# Substitutions at the interface between a minibinder and a bacterial N-acetyltransferase

The surface covered by the binder centred on the β-strands of bacterial [ribosomal protein bS18]-alanine N-acetyltransferase, where aromatic and aliphatic side chains lay among charged ones. Helical and loop residues bordered these strands. The 84-residue minibinder met this surface with its first and third helices and its C-terminal tail.

Target sequence: MTMDDVPQIAALEKMCFTMPWSEGLFAAELENNNSYFLTVRLMDKLIGYAGFWLIIDEVHIVSLAVHPEFRRQKIGGMLVTSMLDMAKQKGALRATLEVRETNVPANLLYEKFGFRCVALRKGYYSDTKEHAVIMWMDL

Starting binder sequence: SPLAGVGRLPPPRSRRELREQILALFNAYKDLVYSGAPEEALREVERAAEEVFEAFGDAYAEELRPQFRQFVRFVRRYAGRRGV

This is the structural model for those sequences.
């Protein structure tokens, strides 16, 4: 992922989330040497992206989005696989994320990869006051 | 949470202990942000981390310090905005 991708990432972000990150936020993340963003394209169309922070030997997944028209085509699973493979090559030992309790498809996807719920944070999401499921896995 | 009690860690005596302590402090920081903890609690964890970096005091600690500060800033800014 490069700075040239940021406008398309920001556009897809707005399609996927009720509280989207700004273009400026993505630009700032790409300037962080310990932030890694992956993209998936069909021809020139950005159809998905994912991002994680590598903090010492822990991966903190901070972003995963799939274009609505391309869901249920295993693109989310491909992005998770690619993030975890890159993280392992960089020496990461564990991965974590936060996900809405009510986002059942995402919870099932992460469980399939070996993520397990270790905590619930009540009212975490400021838009809906939904709870966050905190998940961890060993790599 | 693997993060309970991190504010009372002894000084690290190896690079492995330094990594473990800083990660524990970072994850405690995230938990405090998620729970809406008061600003003083957040600053206490930041101070604890600075003490750990100073106590270890070598080039490796100085490499990790800016990474910790940067991710703490991002957690405060972006926590609660959306999930993955």
């Amino acid at each position: 992922m490069t700075m040239d991708d940021v406008p398309q990432i920001a556009a897809l972000e707005k399609m996927c989330f009720t509280m989207p990150w700004s273009e400026g936020l993505f630009a700032a993340e790409l300037e962080n040497n310990n932030s890694y963003f992956l993209t998936v394209r069909l021809m020139d169309k950005l159809i998905g992206y994912a991002g994680f922070w590598l903090i010492i030997d822990e991966v903190h997944i901070v972003s995963l989005a799939v274009h609505p028209e391309f869901r249920r085509q295993k693109i989310g699973g491909m992005l998770v696989t690619s993030m975890l493979d890159m993280a392992k090559q960089k020496g990461a030992l564990r991965a974590t994320l936060e996900v809405r309790e009510t986002n059942v498809p995402a919870n099932l996807l992460y469980e399939k990869f070996g993520f397990r719920c270790v905590a619930l944070r009540k009212g975490y999401y400021s838009d809906t006051k939904e709870h966050a499921v905190i998940m961890w896995m060993d790599l | 949470s693997p993060l309970a009690g991190v504010g009372r860690l002894p000084p690290p005596r190896s690079r492995r202990e330094l990594r473990e302590q800083i990660l524990a402090l970072f994850n405690a920081y995230k938990d405090l942000v998620y729970s809406g903890a008061p600003e003083e609690a957040l600053r206490e964890v930041e101070r604890a981390a600075e003490e750990v970096f100073e106590a270890f005091g070598d080039a490796y600690a100085e490499e990790l310090r800016p990474q910790f500060r940067q991710f703490v800033r991002f957690v405060r800014r972006y926590a609660g905005r959306r999930g993955v």

All structures and effects on binding described here were computed, so they are plausible estimates rather than measurements. Each design was made from the best one so far, the incumbent, and compared with it. Substitutions always refer to the binder.

## 1. G83L

G83L, in the binder's tail, was predicted to leave stability essentially unchanged. Glycine had only grazed the target, whereas leucine lay against target Ile61, Ser63, Leu97 and Glu98. Binder Tyr34 meanwhile lost its hydrogen bond to target Glu98, and binder Tyr78 gained one to target Glu29, so gains and losses may have cancelled. The starting design remained the incumbent.

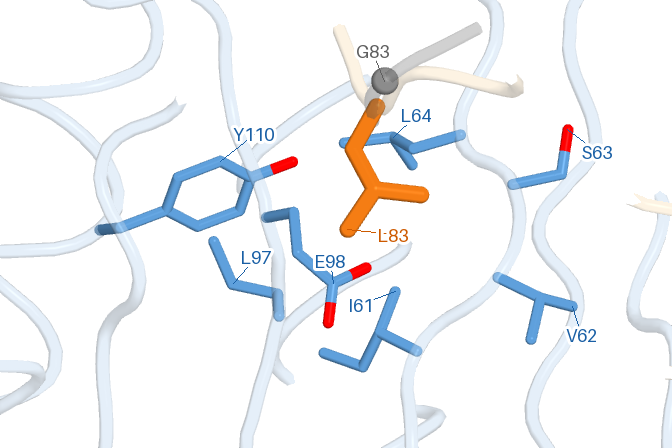
G83L near target Ile61, Ser63, Leu97 and Glu98, with the old residue in gray, the new one in orange and the target's residues in blue. Each close-up shows one of several predicted models, with close polar atoms joined by dashes; the text counts only contacts that most of the models share.

## 2. L23K/K30H

The first-helix pair L23K/K30H was expected to hurt binding. Lys23 formed a salt bridge with target Asp57 but gave up leucine's contact with target Ile55. His30 hydrogen-bonded to target Glu98, where lysine had made a salt bridge while also bonding to target His60. Binder Glu20 also came close to the like-charged Asp57. Any of these changes could have outweighed the new ion pair, and neither substitution was kept.

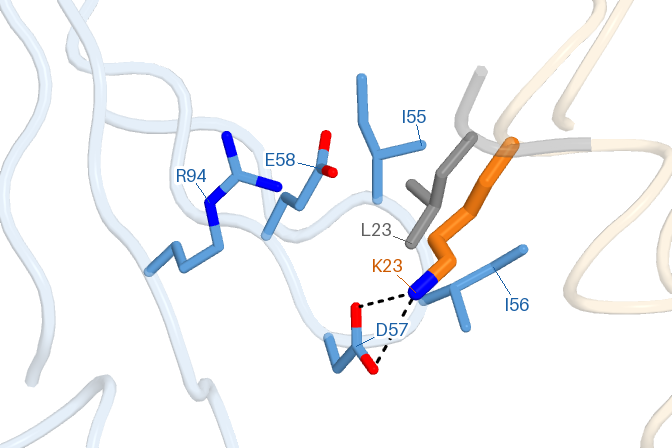
L23K beside target Ile55, Ile56, Asp57 and Glu58.

## 3. R19I/V84Y

Together, R19I/V84Y were predicted to destabilize the complex. Ile19 preserved arginine's contact with target Ile56, although its first-helix neighbour Ile22 lost its own. In the tail, Val84 had nestled among target Ile61, Val62, Ser63, Leu97 and Tyr110, with a backbone hydrogen bond to target Glu98. Tyrosine, perhaps too large for that space, lay against target Phe17 and Leu64 instead. The pair was dropped.

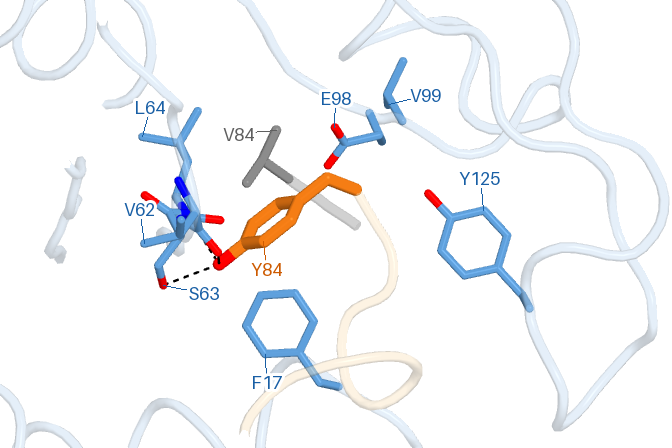
V84Y with target Phe17, Val62, Ser63, Leu64 and Glu98.

## 4. R19E/K30T

A less stable complex was predicted for R19E/K30T. Glu19 still rested on target Ile56 despite the reversed charge. Thr30, much shorter than lysine, made neither the hydrogen bond to target His60 nor the salt bridge to target Glu98, and binder Tyr34 also lost its bond to that glutamate. Position 30 was the likelier cause, though it was not isolated, and the incumbent stood.

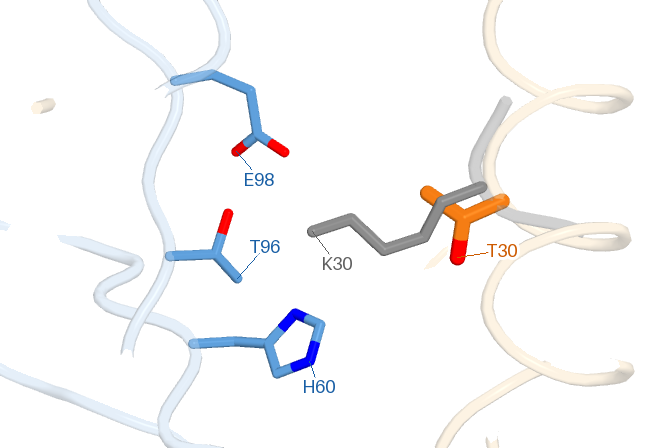
K30T facing target His60, Thr96 and Glu98.

## 5. L64G/F74N

In the third helix, L64G/F74N was expected to hurt. Gly64 lost leucine's contact with target Ile56, and glycine also tends to weaken helices. Asn74 stayed against target Trp53 but no longer reached target Glu29, as phenylalanine had. The loss of nonpolar surface at two points along the helix may explain the result, and both substitutions were discarded.

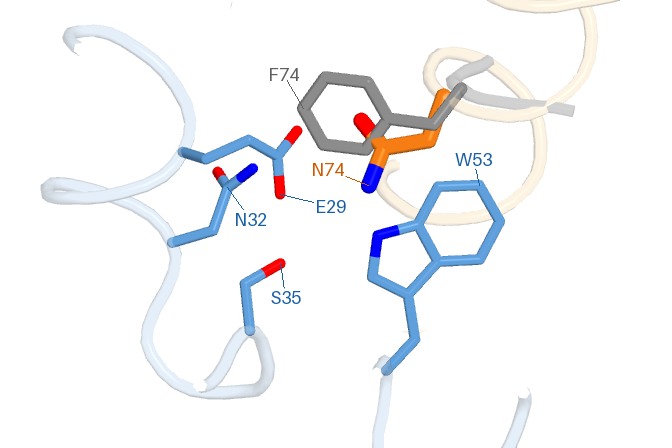
F74N among target Glu29, Asn32, Ser35 and Trp53.

## 6. N27S/Q70S

Replacing two amides with serine, N27S/Q70S, was predicted to destabilize the complex. In the first helix, Asn27 had hydrogen-bonded to target Glu58 and touched target Trp136; in the third, Gln70 had bonded to target Asn32. Ser27 made no lasting contact, and Ser70 only brushed Asn32. Serine was apparently too short at both sites, and the starting design was retained.

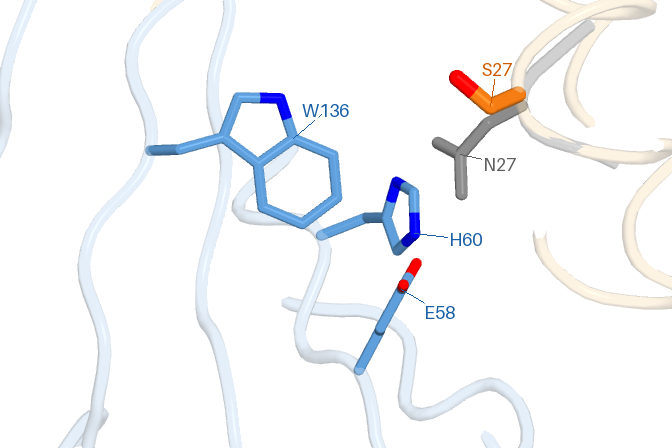
N27S opposite target Glu58, His60 and Trp136.

## 7. F74Q

On its own, F74Q was predicted to stabilize the complex. Phenylalanine had lain against target Glu29 and Trp53 with no polar group to offer. Glutamine kept the tryptophan contact and added hydrogen bonds to target Glu29 and Asn32, suggesting that a long amide suited this boundary between aromatic and polar surface. The gain came even though binder Tyr34 lost contacts, including its bond to target Glu98. This design became the incumbent.

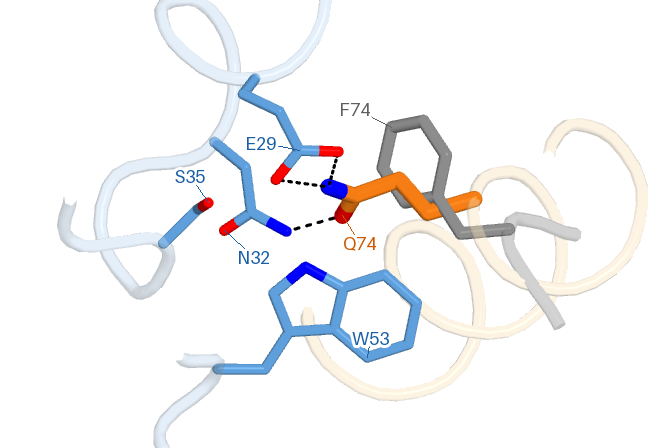
F74Q with target Glu29, Asn32, Ser35 and Trp53.

## 8. Y78H/G80D

Near the end of the third helix, Y78H/G80D was expected to help. Like tyrosine in the incumbent, His78 lay against target Trp21, Leu25 and Trp53 and hydrogen-bonded to target Glu29. Gly80 had skimmed target Tyr125, while Asp80 had no consistent partner. The backbone of binder Gly83 gained a bond to target Ser126, but contacts at the substituted positions did not explain the improvement. Both substitutions were carried forward.

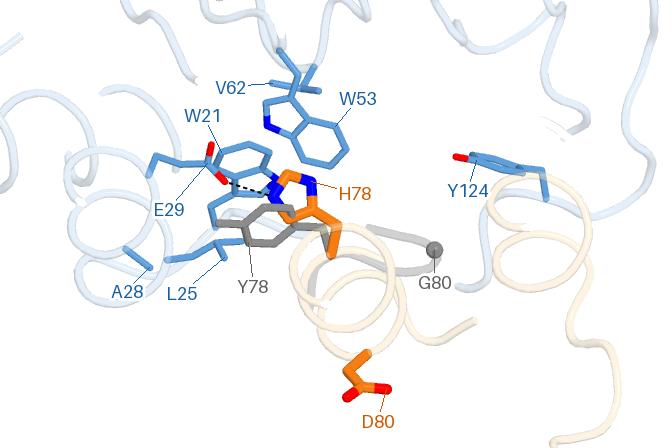
Y78H/G80D with target Trp21, Leu25, Glu29, Trp53 and Tyr124.

## 9. Y34F/R81K

The conservative pair Y34F/R81K was expected neither to help nor to hurt. Phe34 met target Tyr124 as tyrosine had, and the missing hydroxyl had made no bond to the target in the incumbent. In the third helix, Lys81 kept contact with target Leu25 but lost arginine's contact with target Trp21 and its bond to the backbone of target Pro20. Those interactions seemed to contribute little, and the incumbent was unchanged.

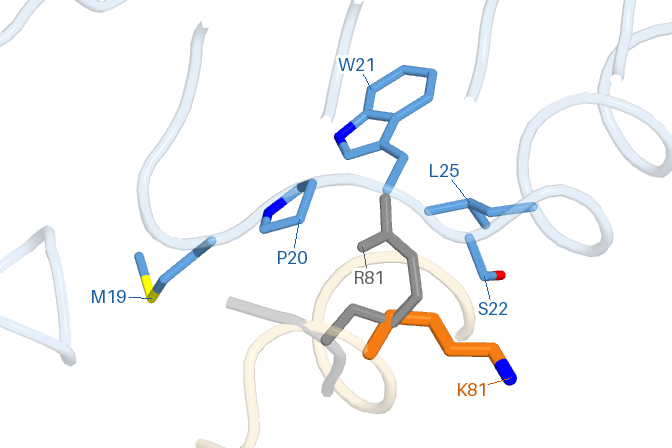
R81K near target Pro20, Trp21 and Leu25.

## 10. L23F

L23F was predicted to destabilize the complex. Phenylalanine touched target Ile55, Ile56 and Glu58, as leucine had, and also reached target Asp57. However, the binder shifted on the surface, and its Arg19 and Ile22 came away from target Ile56. The larger, more rigid ring probably could not fit without displacing the first helix, so leucine stayed.

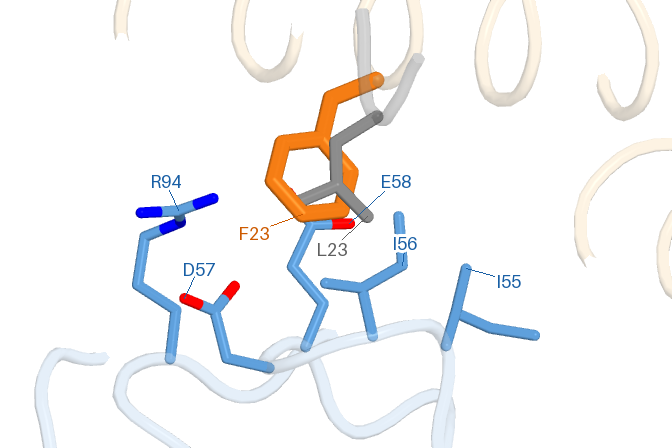
L23F beside target Ile55, Ile56, Asp57 and Glu58.

## 11. K30L/Q74G

K30L/Q74G was expected to hurt binding severely. Leucine could not reproduce lysine's hydrogen bond to target His60 or its salt bridge to target Glu98. Glycine gave up the bonds to target Glu29 and Asn32 and scarcely reached target Trp53. The binder settled into a different position, plausibly because both helices had lost a polar anchor at once. The pair was rejected.

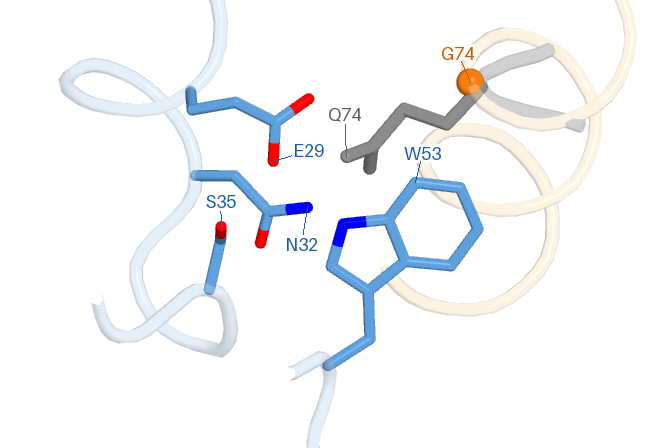
Q74G among target Glu29, Asn32, Ser35 and Trp53.

## 12. Q74N/V84I

The prediction for Q74N/V84I was a destabilized complex. Asn74 retained the bond to target Asn32 and the contact with target Trp53 but, being one methylene shorter, lost the bond to target Glu29. Binder residue 84 made only glancing contact as either valine or isoleucine. Insufficient reach at position 74 was therefore a reasonable inference, consistent with design 5, although neither design tested asparagine alone. The incumbent was kept.

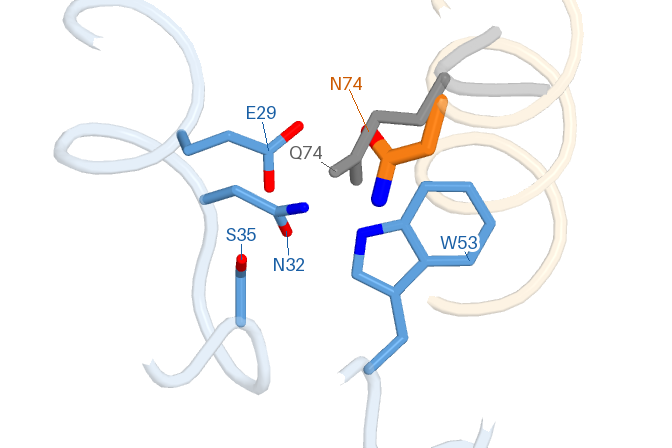
Q74N with target Glu29, Asn32, Ser35 and Trp53.

## 13. F26A/D31E

In the first helix, F26A/D31E was predicted to stabilize the complex. Phe26 had contacted target Trp53, Ile55 and His60, whereas alanine only grazed Ile55. Glu31 preserved aspartate's salt bridge to target Arg121. Elsewhere, binder Phe71 left target Asn32 and Asn34 and met target His60, while binder Gln70 gained a bond to Asn32.

Removing one ring may have let another settle onto the strands, and alanine and glutamate both favor helices, but the two contributions could not be separated. The pair joined F74Q, Y78H and G80D in the incumbent.

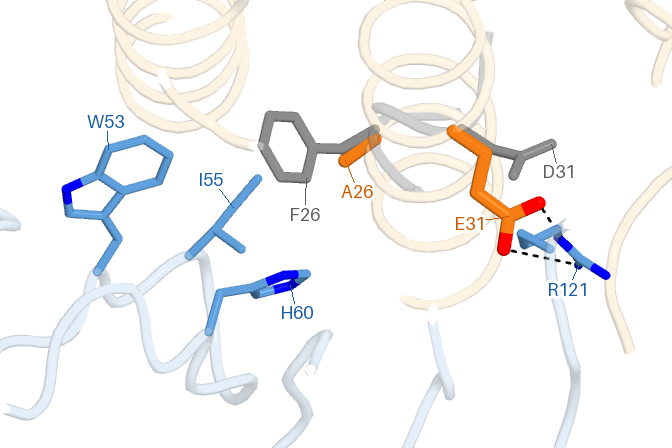
F26A/D31E with target Trp53, Ile55, His60 and Arg121.

## 14. Y34K/L64P

Y34K/L64P was expected to hurt. Lys34 still touched target Tyr124, and Pro64 still touched target Ile56, so the direct contacts offered little explanation. Proline lacks a backbone amide hydrogen and may have strained the third helix, while lysine offered no flat ring to the target tyrosine. Neither substitution was adopted.

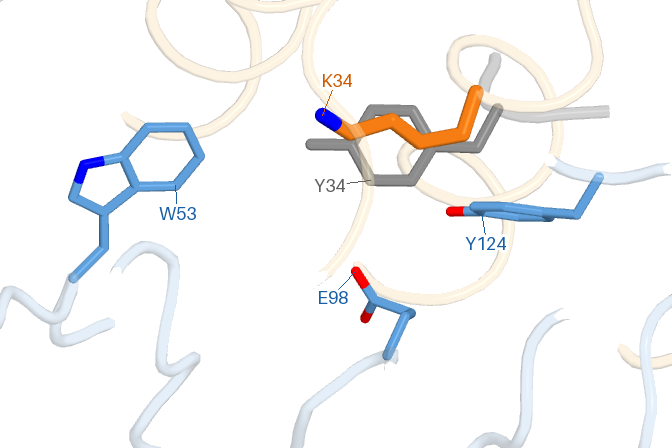
Y34K near target Trp53, Glu98 and Tyr124.

## 15. N27F

No appreciable change in stability was predicted for N27F. Phenylalanine gave up asparagine's hydrogen bond to target Glu58, kept the contact with target Trp136 and added one with target Ile134. Nonpolar contact apparently compensated for the lost bond, something serine had not provided in design 6. The incumbent retained Asn27.

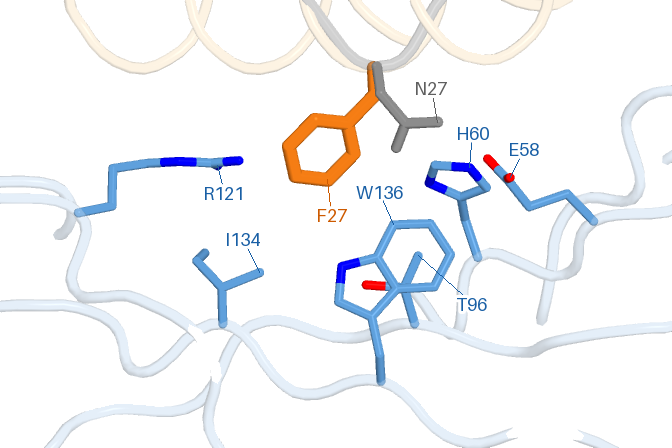
N27F opposite target Glu58, Ile134 and Trp136.

## 16. E31A/H78F

The combination E31A/H78F was expected to be neutral. Ala31 lost the salt bridge to target Arg121. Phe78 covered target Trp21, Leu25, Glu29 and Trp53 as histidine had, but could not hydrogen-bond to the glutamate. Neither polar interaction seemed essential, although a new bond from the backbone of binder Arg82 to target Arg100 may have offset their loss. The pair was not carried forward.

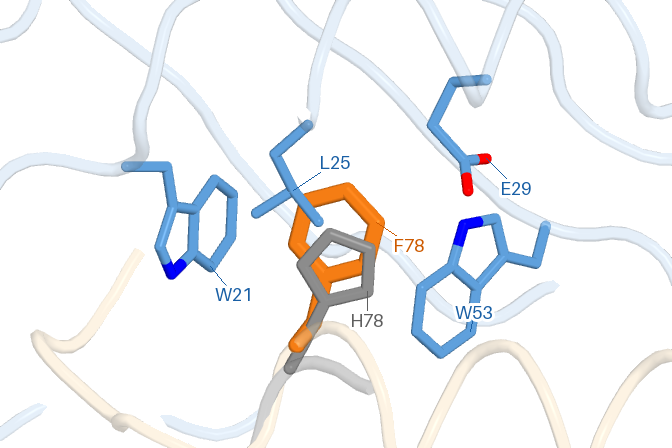
H78F among target Trp21, Leu25, Glu29 and Trp53.

## 17. H78N/D80Q

With H78N/D80Q, predicted stability stayed about level. Asn78 kept the bond to target Glu29 and the contacts with target Trp21 and Trp53, but lost target Leu25. Gln80, like aspartate, remained at the fringe of the interface. Taken with design 16, this suggested that position 78 could work through either broad ring contact or a smaller hydrogen-bonding group. The incumbent stood.

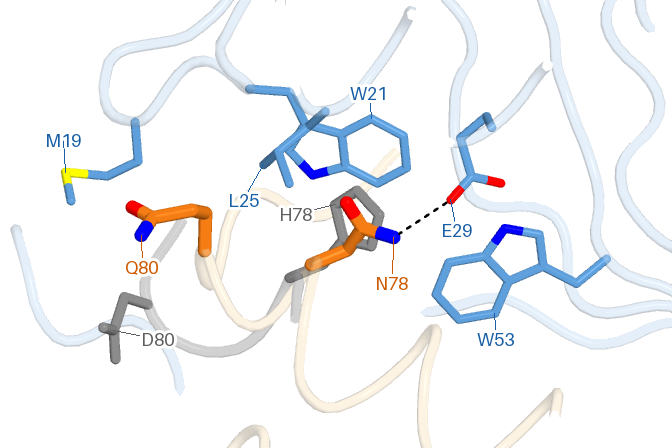
H78N/D80Q with target Met19, Trp21, Leu25, Glu29 and Trp53.

## 18. F68W/D80Y

Enlarging two third-helix residues with F68W/D80Y was expected to make little difference. Trp68 was as marginal a neighbour of target Ile55 as phenylalanine had been. Tyr80, unlike aspartate, lay against target Met19 and Pro20 and bonded to the proline's backbone, while binder Gln67 lost a contact with target Ile56. The added contact at the rim brought no net predicted benefit, and the pair was set aside.

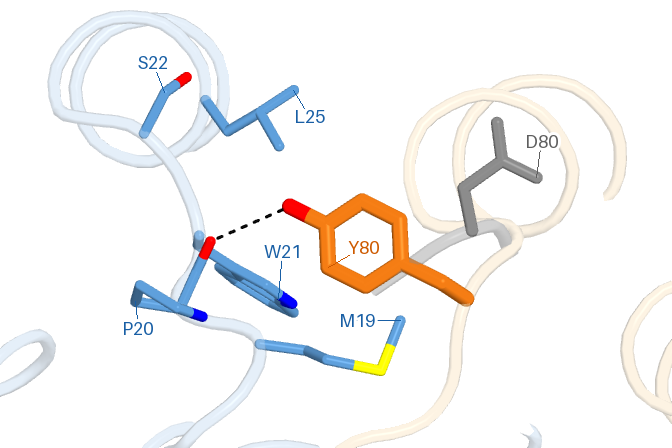
D80Y near target Met19, Pro20 and Trp21.

## 19. Q70T

Q70T was predicted neither to stabilize nor to destabilize the complex. The shorter threonine lost glutamine's hydrogen bond to target Asn32 and only skimmed that residue and target Asn34. Binder Gln74 gained a bond to target Ser35, which may have made up the difference. Gln70 was retained.

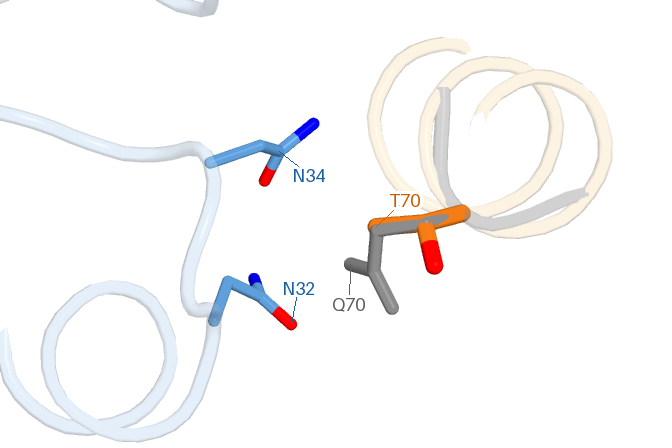
Q70T beside target Asn32 and Asn34.

## The preferred design and its interface

Design 13 was the best overall. It carried F26A/D31E/F74Q/Y78H/G80D and was predicted to form a far more stable complex than the starting design, with a confidently modelled interface.

Final binder sequence: SPLAGVGRLPPPRSRRELREQILALANAYKELVYSGAPEEALREVERAAEEVFEAFGDAYAEELRPQFRQFVRQVRRHADRRGV

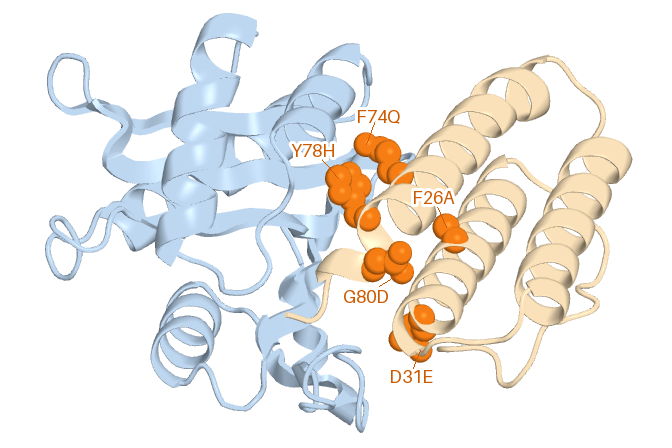
The whole final complex, with the target in pale blue, the binder in pale orange and the side chains that differ from the start as orange spheres.

The predictions favored a binder that covered the target's hydrophobic Trp53, Ile55 and Ile56 and reached the polar groups around them. Binder Ile22, Leu23, Leu64 and Phe71 supplied much of the nonpolar cover. Fit appeared to matter more than bulk, since leucine was preferred to phenylalanine at position 23, and alanine at 26 was favored in combination with glutamate at 31.

The clearest polar preference was for glutamine at binder position 74, long enough to rest on target Trp53 while bonding to target Glu29 and a nearby asparagine. Lysine at 30, linking target His60 and Glu98, also appeared important, although it was only ever replaced alongside another residue. Binder position 27 accepted an amide or a ring that reached target Trp136, and position 78 accepted histidine, phenylalanine or asparagine against target Trp21 and Trp53. Binder positions 31, 70 and 80 also tolerated some variation.

The predictions argued against extra bulk at binder position 23 and, on the weaker evidence of paired substitutions, against shortening residue 74, removing the lysine at 30, placing glycine or proline at 64, or trimming both 27 and 70 to serine. They gave no net reward for added contact at the tail or rim, and favored intact helices with side chains of suitable length over the centre of the site.